Target, a MarR family transcriptional regulator from Pseudonocardiaceae: MKPIGFWFAHLHQALESSLDHLLAAESLTRRHWQVLNTGASPEEALKPFGDLRETIADLRLRGWMDEDGLTEAGRAAHLRLKTKVGEFRSRVTDGISDEEYRATVGVLERMAANLARE

Starting nanobody (VHH), numbered sequentially along the chain: EVQLVESGGRLVRTGGSLRLSCAASGRGFKINGAGWFRQAPGKEREVVALIEMDTGIPDHADFVKGRFTISRDNAKNTVYLQMNSLKPEDTAVYYCAAVFIDSDTGKLKFYWGQGTQVTVSS

Predicted structure:
């Protein structure tokens, strides 16, 4: 039986790699994904993620963004991407009950809280 | 927790029409987007059409443009797929799906329905 730390690292890397693969099929990066997910105030919400000028320029060239945010085409594209990511996530939890999943998340949250204690 | 229940699948002849419905029930969150997938025997599941629940902005797969139309009724938490000019290649199990992004965490929640069979005879 492998220790829990192995599963944390392995699962994290596998999930990130799968997301990168899904995005790459549409010539997108994680920065594109982050901008699309931010909603009404992408500049302010994404400041900790660094310079987004190239990413926003690309989204504008695709017709997915303008000065006011996501265009109708951008909202449709974002919905399509959310759905692909959601479908992928449902496969990750295939055969795992909602009860099992919630219990697992609860345990992880408690572990994180324990580590944050002073 | 959200439950999605599809209805309307049945046998129809080539060239016929059919309307699928997907009713969402549950409490505690708002569905951001919804849509339809399908899976034919021996094939991978594929997106048919999606709709943003607040605006009604649709996104139809190229292979159904001009034939299928997705719509929604927010008052009933229901999504519809109007299917016209049906072809034998449209034979599949059709699944409703819904997505929600938690604005505080950015995490996705994704829900499937049980599926409804559509069969198009030649």
């Amino acid at each position: 039986m492998k220790p829990i730390g192995f599963w944390f690292a392995h699962l994290h890397q596998a999930l990130e790699s799968s997301l990168d693969h899904l995005l790459a099929a549409e010539s997108l990066t994680r920065r594109h994904w982050q901008v699309l997910n931010t909603g009404a105030s992408p500049e302010e919400a994404l400041k900790p993620f660094g310079d987004l000028r190239e990413t926003i320029a690309d989204l504008r060239l695709r017709g997915w963004m303008d000065e006011d945010g996501l265009t109708e085409a951008g909202r449709a594209a974002h919905l399509r991407l959310k759905t692909k990511v959601g479908e992928f996530r449902s496969r990750v939890t295939d055969g795992i009950s909602d009860e099992e999943y919630r219990a697992t998340v609860g345990v992880l949250e408690r572990m994180a809280a324990n580590l944050a204690r002073e | 927790e959200v439950q999605l229940v599809e209805s309307g699948g049945r046998l129809v002849r080539t060239g016929g029409s059919l309307r699928l419905s997907c009713a969402a029930s549950g409490r505690g969150f708002k569905i951001n987007g919804a849509g339809w997938f399908r899976q034919a025997p021996g094939k991978e599941r594929e997106v048919v059409a999606l709709i943003e629940m607040d605006t009604g902005i649709p996104d139809h797969a190229d292979f159904v443009k001009g034939r299928f139309t997705i719509s929604r009724d927010n008052a009933k938490n229901t999504v519809y797929l109007q299917m016209n000019s049906l072809k034998p290649e449209d034979t599949a199990v059709y699944y409703c799906a819904a997505v929600f992004i938690d604005s505080d965490t950015g995490k996705l929640k994704f829900y499937w329905g049980q599926g409804t069979q559509v069969t198009v005879s030649s």

All structures and binding outcomes here were predicted by computation, not measured.

## Design 1: positions 52 and 110

The binder took two substitutions, E to D at position 52 in CDR2 and F to D at position 110 in CDR3. The starting nanobody could not be placed reliably on the target, so neither old residue had assignable contacts. With this pair, engagement with the target was predicted to be impaired. The variant's placement was also uncertain, and the effect of shortening one acid could not be separated from that of replacing an aromatic ring with a charge. The starting sequence remained the best design so far.

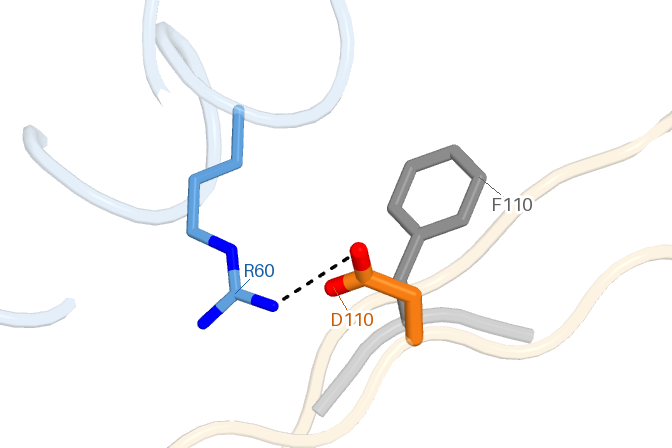
F to D at binder position 110 near target R60, with the old binder laid onto the new pose (old side chain gray, new one orange, target residues blue). Dashes in these pictures mark polar contacts in a single prediction; only those that persist from model to model count as bonds in the text.

## Design 2: positions 33 and 57

G to N at position 33 in CDR1 was paired with I to N at position 57 in CDR2, again without known contacts for the old residues. Relative to the start, predicted binding deteriorated. No dependable pose emerged to show whether losing glycine's flexibility or isoleucine's hydrophobic surface mattered, and both substitutions were dropped.

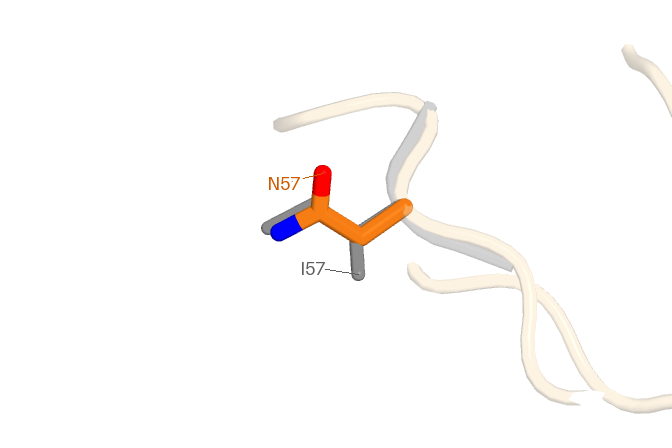
I to N at binder position 57, with the old binder laid onto the new pose and no target residue near enough to draw.

## Design 3: position 52

E to N at position 52 replaced the acid with a shorter, neutral amide. The computed result was a regression from the start. The binding geometry stayed unresolved, leaving no contacts to explain it, and E52 was kept.

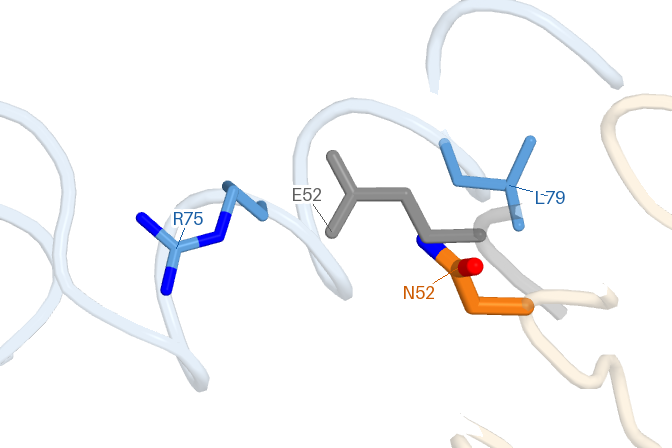
E to N at binder position 52, with target R75 and L79.

## Design 4: position 59

D to K at position 59 reversed a charge in CDR2 and lengthened the side chain. This appeared to leave predicted affinity lower than the start's. The acid may have been useful, although the complex was too uncertain to show how, and D59 stayed.

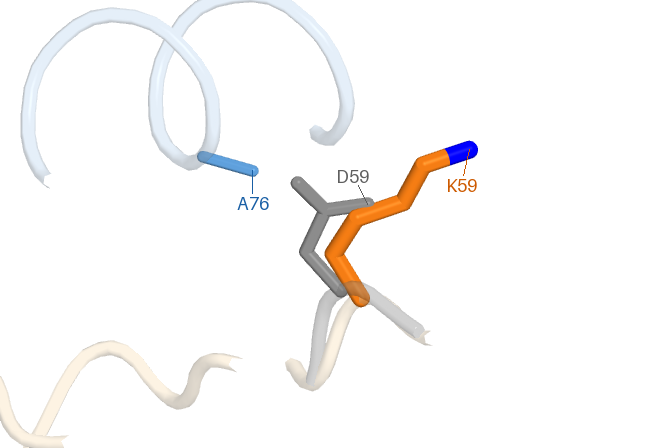
D to K at binder position 59 near target A76, with the old binder overlaid on the new pose.

## Design 5: positions 52 and 59

E to L at position 52 and D to W at position 59 exchanged two CDR2 acids for hydrophobic residues. Under these substitutions, modelled binding was worse than for the start. There was no trustworthy pose to interpret, and neither was carried forward.

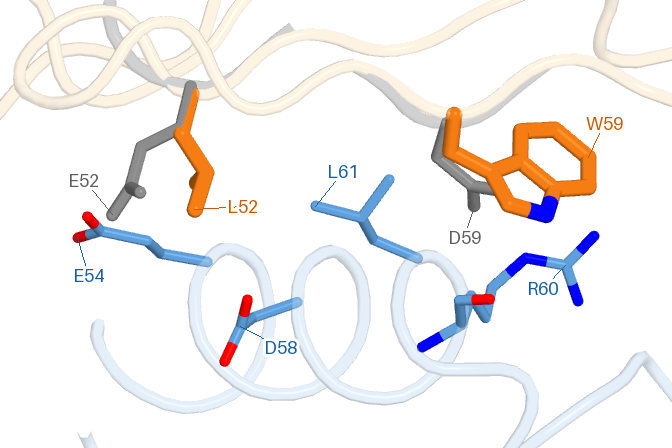
E to L at binder position 52 and D to W at 59, with target E54, D58, R60 and L61 and the old binder overlaid on the new pose.

## Design 6: position 59

D to R at position 59 put a long, positively charged side chain in place of the short acid. Engagement was expected to be weaker than the start's, so D59 was retained. The pose was unsettled, but the lysine and arginine results together suggested that positive charge did not suit this position.

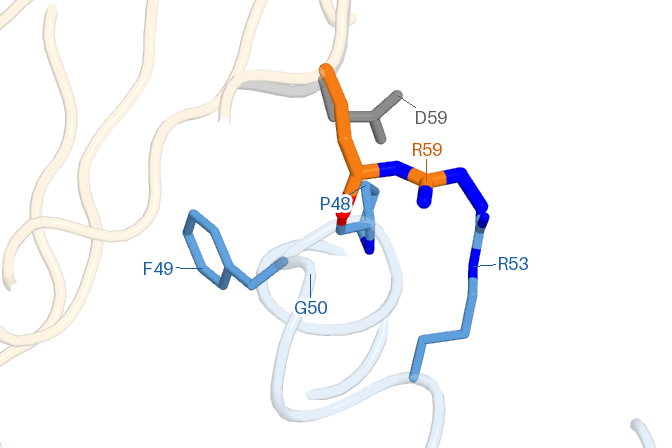
D to R at binder position 59, with target P48, F49, G50 and R53 and the old binder laid onto the new pose.

## Design 7: positions 52 and 59

E to N at position 52 was combined with D to W at position 59, removing both negative charges. Compared with the start, computed binding declined, and the pair was dropped. Contacts could not be assigned, but W59 had now fared poorly alongside either a polar or a hydrophobic residue at 52.

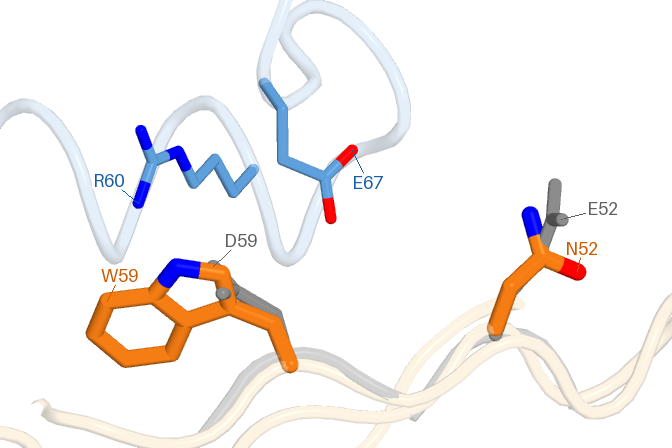
E to N at binder position 52 and D to W at 59, with target R60 and E67 and the old binder superposed on the new pose.

## Design 8: position 110

F to R at position 110 traded a CDR3 aromatic ring for a flexible cation. The prediction was a step back from the start, which remained the best design so far. Loss of the ring was a possible cause shared with design 1, though no reliable structure supported this.

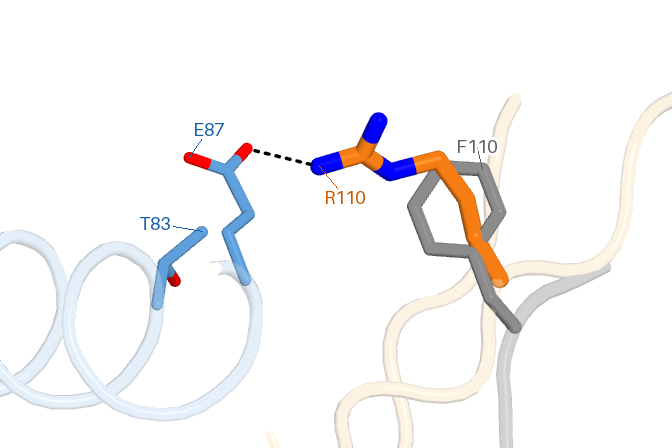
F to R at binder position 110 near target T83 and E87, with the old binder overlaid on the new pose.

## Design 9: position 52

E to K at position 52 reversed the charge while keeping a long side chain. Predicted affinity came out lower than the start's, again without a settled pose, and E52 stayed. Every design with D, N, L or K here had done worse, suggesting that both the charge and the reach of glutamate mattered.

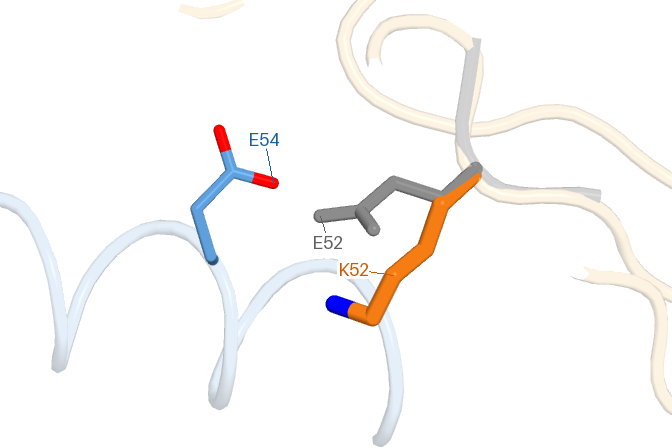
E to K at binder position 52 near target E54, with the old binder laid onto the new pose.

## Design 10: position 58

P to S at position 58 changed the CDR2 residue between I57 and D59, whose contacts in the start were likewise unknown. Under this substitution, predicted binding was far better, and it became the best design so far.

The binder could now be placed on the target, yet S58 only grazed target A76 and L79, too little to explain so large a gain. Proline restricts the backbone and lacks an amide hydrogen, so its removal may have let CDR2 adopt a shape that fitted the target helix.

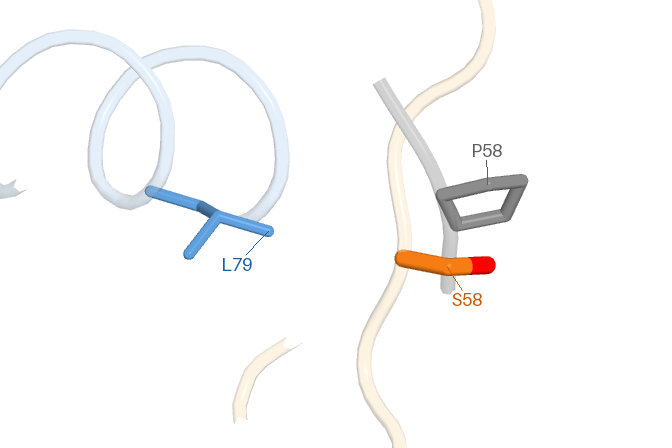
P to S at binder position 58, with target L79.

## Design 11: positions 102 and 108

With S58 in place, CDR3 took D to E at position 102 and L to Y at position 108. Binder D102 had sat near the like-charged target D98, while L108 had rested against target G86 and S90. With the pair, engagement was predicted to be enhanced, and both were carried forward.

Binder E102 was still near target D98 but also formed a salt bridge with target R102. Y108 lay against target G86 and R89 and hydrogen-bonded to R89, while binder D59 gained contact with target R80. The longer acid may have helped through reach, and the tyrosine by covering helix surface left open by glycine, but neither was tested alone.

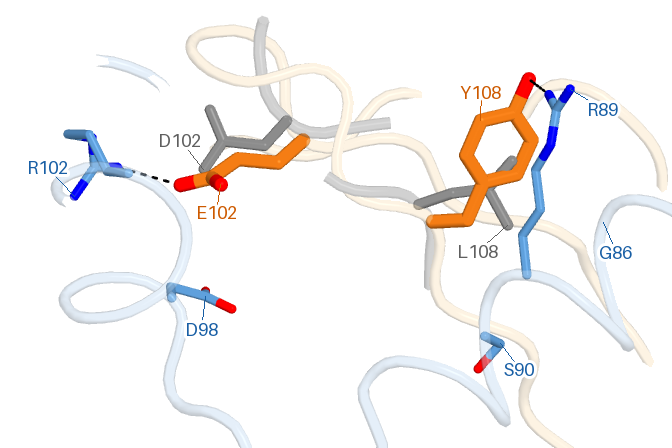
L to Y at binder position 108 and D to E at 102, with target G86, R89, S90, D98 and R102.

## Design 12: position 108

Y to V at position 108 removed the side chain that had covered target G86 and R89 and hydrogen-bonded to the latter. Relative to design 11, predicted binding was essentially unchanged, and Y108 was kept.

Valine touched the same residues without the hydrogen bond. Binder D59 lost its packing against target R80, and binder E102 its salt bridge to target R102. These interactions therefore seemed dispensable, and modest hydrophobic contact at 108 may have been enough.

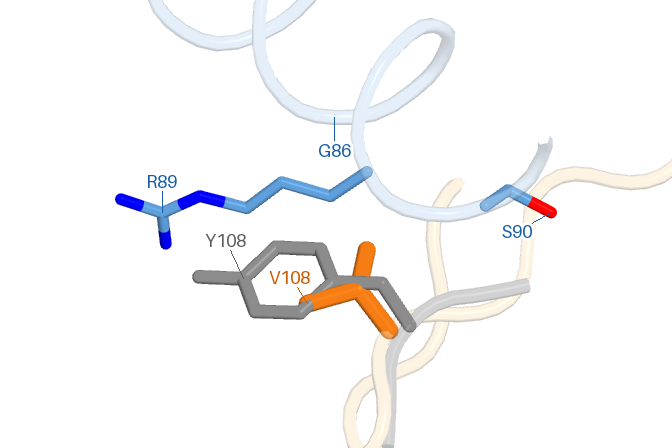
Y to V at binder position 108, with target G86, R89 and S90.

## Design 13: position 104

D to S at position 104 in CDR3 removed an acid that had formed a salt bridge with target R102. The computed outcome was about level with design 11, which remained the best design so far.

S104 hydrogen-bonded to the same arginine, so a small polar partner appeared sufficient. Elsewhere, binder V99 met target G86 and Y108 met target S90, while D59 lost its packing with target R80 and F110 its backbone hydrogen bond to target S90. These changes may have offset one another.

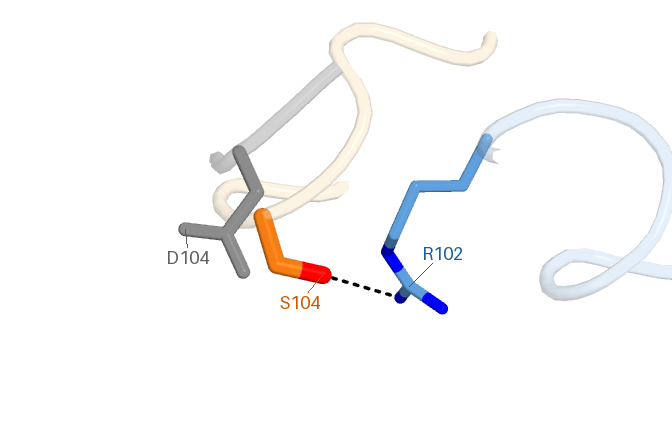
D to S at binder position 104, with target R102.

## Design 14: position 107

K to E at position 107 reversed a CDR3 charge. The lysine had lain against target T93 and Y101, hydrogen-bonded to the backbone of target I96 and formed a salt bridge with target D98. The substitution left predicted affinity far lower than that of design 11, and K107 was retained.

E107 kept only the contact with Y101, and the pose shifted. Binder D104 lost its salt bridge to target R102, and T105 came away from target Y101 and R102. New contacts from binder N32 and Y108 to target K82, and from I57 to target A76, did not compensate. A site offering a backbone carbonyl and a carboxylate suited lysine and probably repelled glutamate, displacing the neighbouring loop residues.

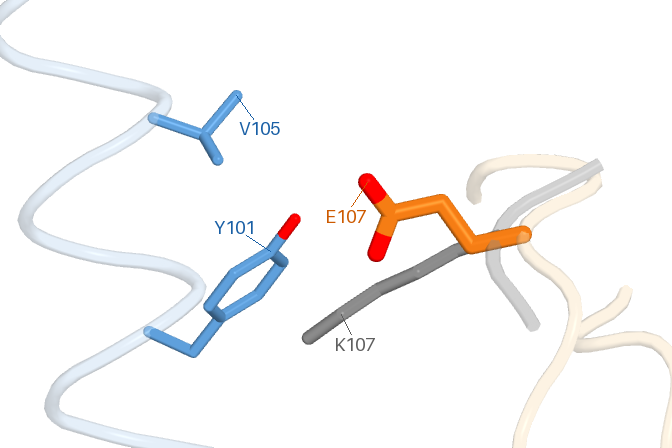
K to E at binder position 107, with target Y101 and V105 and the old binder overlaid on the new pose.

## Design 15: position 102

E to K at position 102 replaced the binder acid that had bridged to target R102 while lying near target D98. Under this substitution, modelled binding was largely unaffected, and design 11 stayed the best design so far.

Binder K102 paired with target D98, but binder K109 lost its own salt bridge to that residue, so one lysine may simply have stood in for another. Binder V99 also gained contact with target T83 and G86, while D59 no longer rested against target R80.

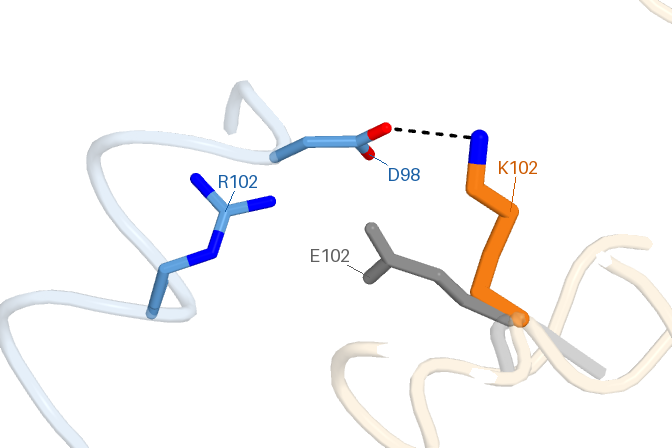
E to K at binder position 102, with target D98 and R102.

## Design 16: position 33

G to I at position 33 added a branched hydrophobic side chain in CDR1, where glycine had made no consistent target contact. Engagement was predicted to be enhanced over design 11, and the substitution was kept.

I33 nestled against target L79 and K82, and binder Y108 gained contact with target S90. Isoleucine probably filled space beside the leucine and the aliphatic part of the lysine. The earlier asparagine here was not a clean comparison, since it came with another substitution and with P58 still present.

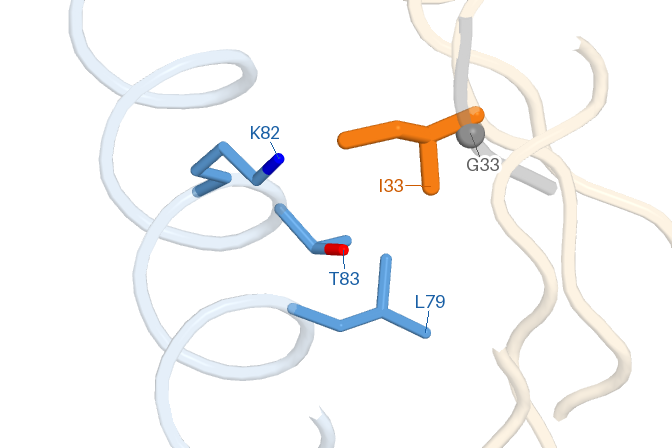
G to I at binder position 33, with target L79, K82 and T83.

## The final design and what the target favored

Design 16 was the best overall, with far better predicted binding than the start and a confidently modelled interface. It carried G to I at position 33, P to S at 58, D to E at 102 and L to Y at 108.

Final sequence: EVQLVESGGRLVRTGGSLRLSCAASGRGFKINIAGWFRQAPGKEREVVALIEMDTGISDHADFVKGRFTISRDNAKNTVYLQMNSLKPEDTAVYYCAAVFIESDTGKYKFYWGQGTQVTVSS

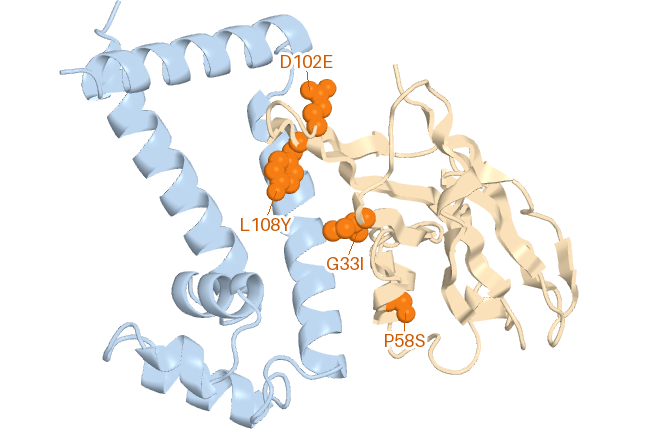
The whole final complex, with the target pale blue, the binder pale orange and side chains that differ from the start as orange spheres.

Along the target helix from R75 to S90, the predictions favored hydrophobic side chains together with well-placed acids. Binder I33 covered target L79 and K82, L50 met target L79, R80 and T83, I57 met target R75, and F110 met target E87. Binder E52 and D59 formed salt bridges with target K82 and R80 respectively, which may explain in hindsight why replacing them fared poorly. Either tyrosine or valine served at binder position 108, over target G86 and R89.

Around target I96 to R102, the predictions most clearly favored lysine at binder position 107. Binder K109 also paired with target D98, and T105 lay against target Y101 and R102. Binder position 104 accepted aspartate or serine, and position 102 either charge; in the final model, binder E102 sat near target D98 without its earlier salt bridge.

The predictions argued most strongly against proline at binder position 58 and glutamate at 107. They also disfavored replacing E52, D59 or F110, although those substitutions were tried only on the starting sequence, whose pose was uncertain.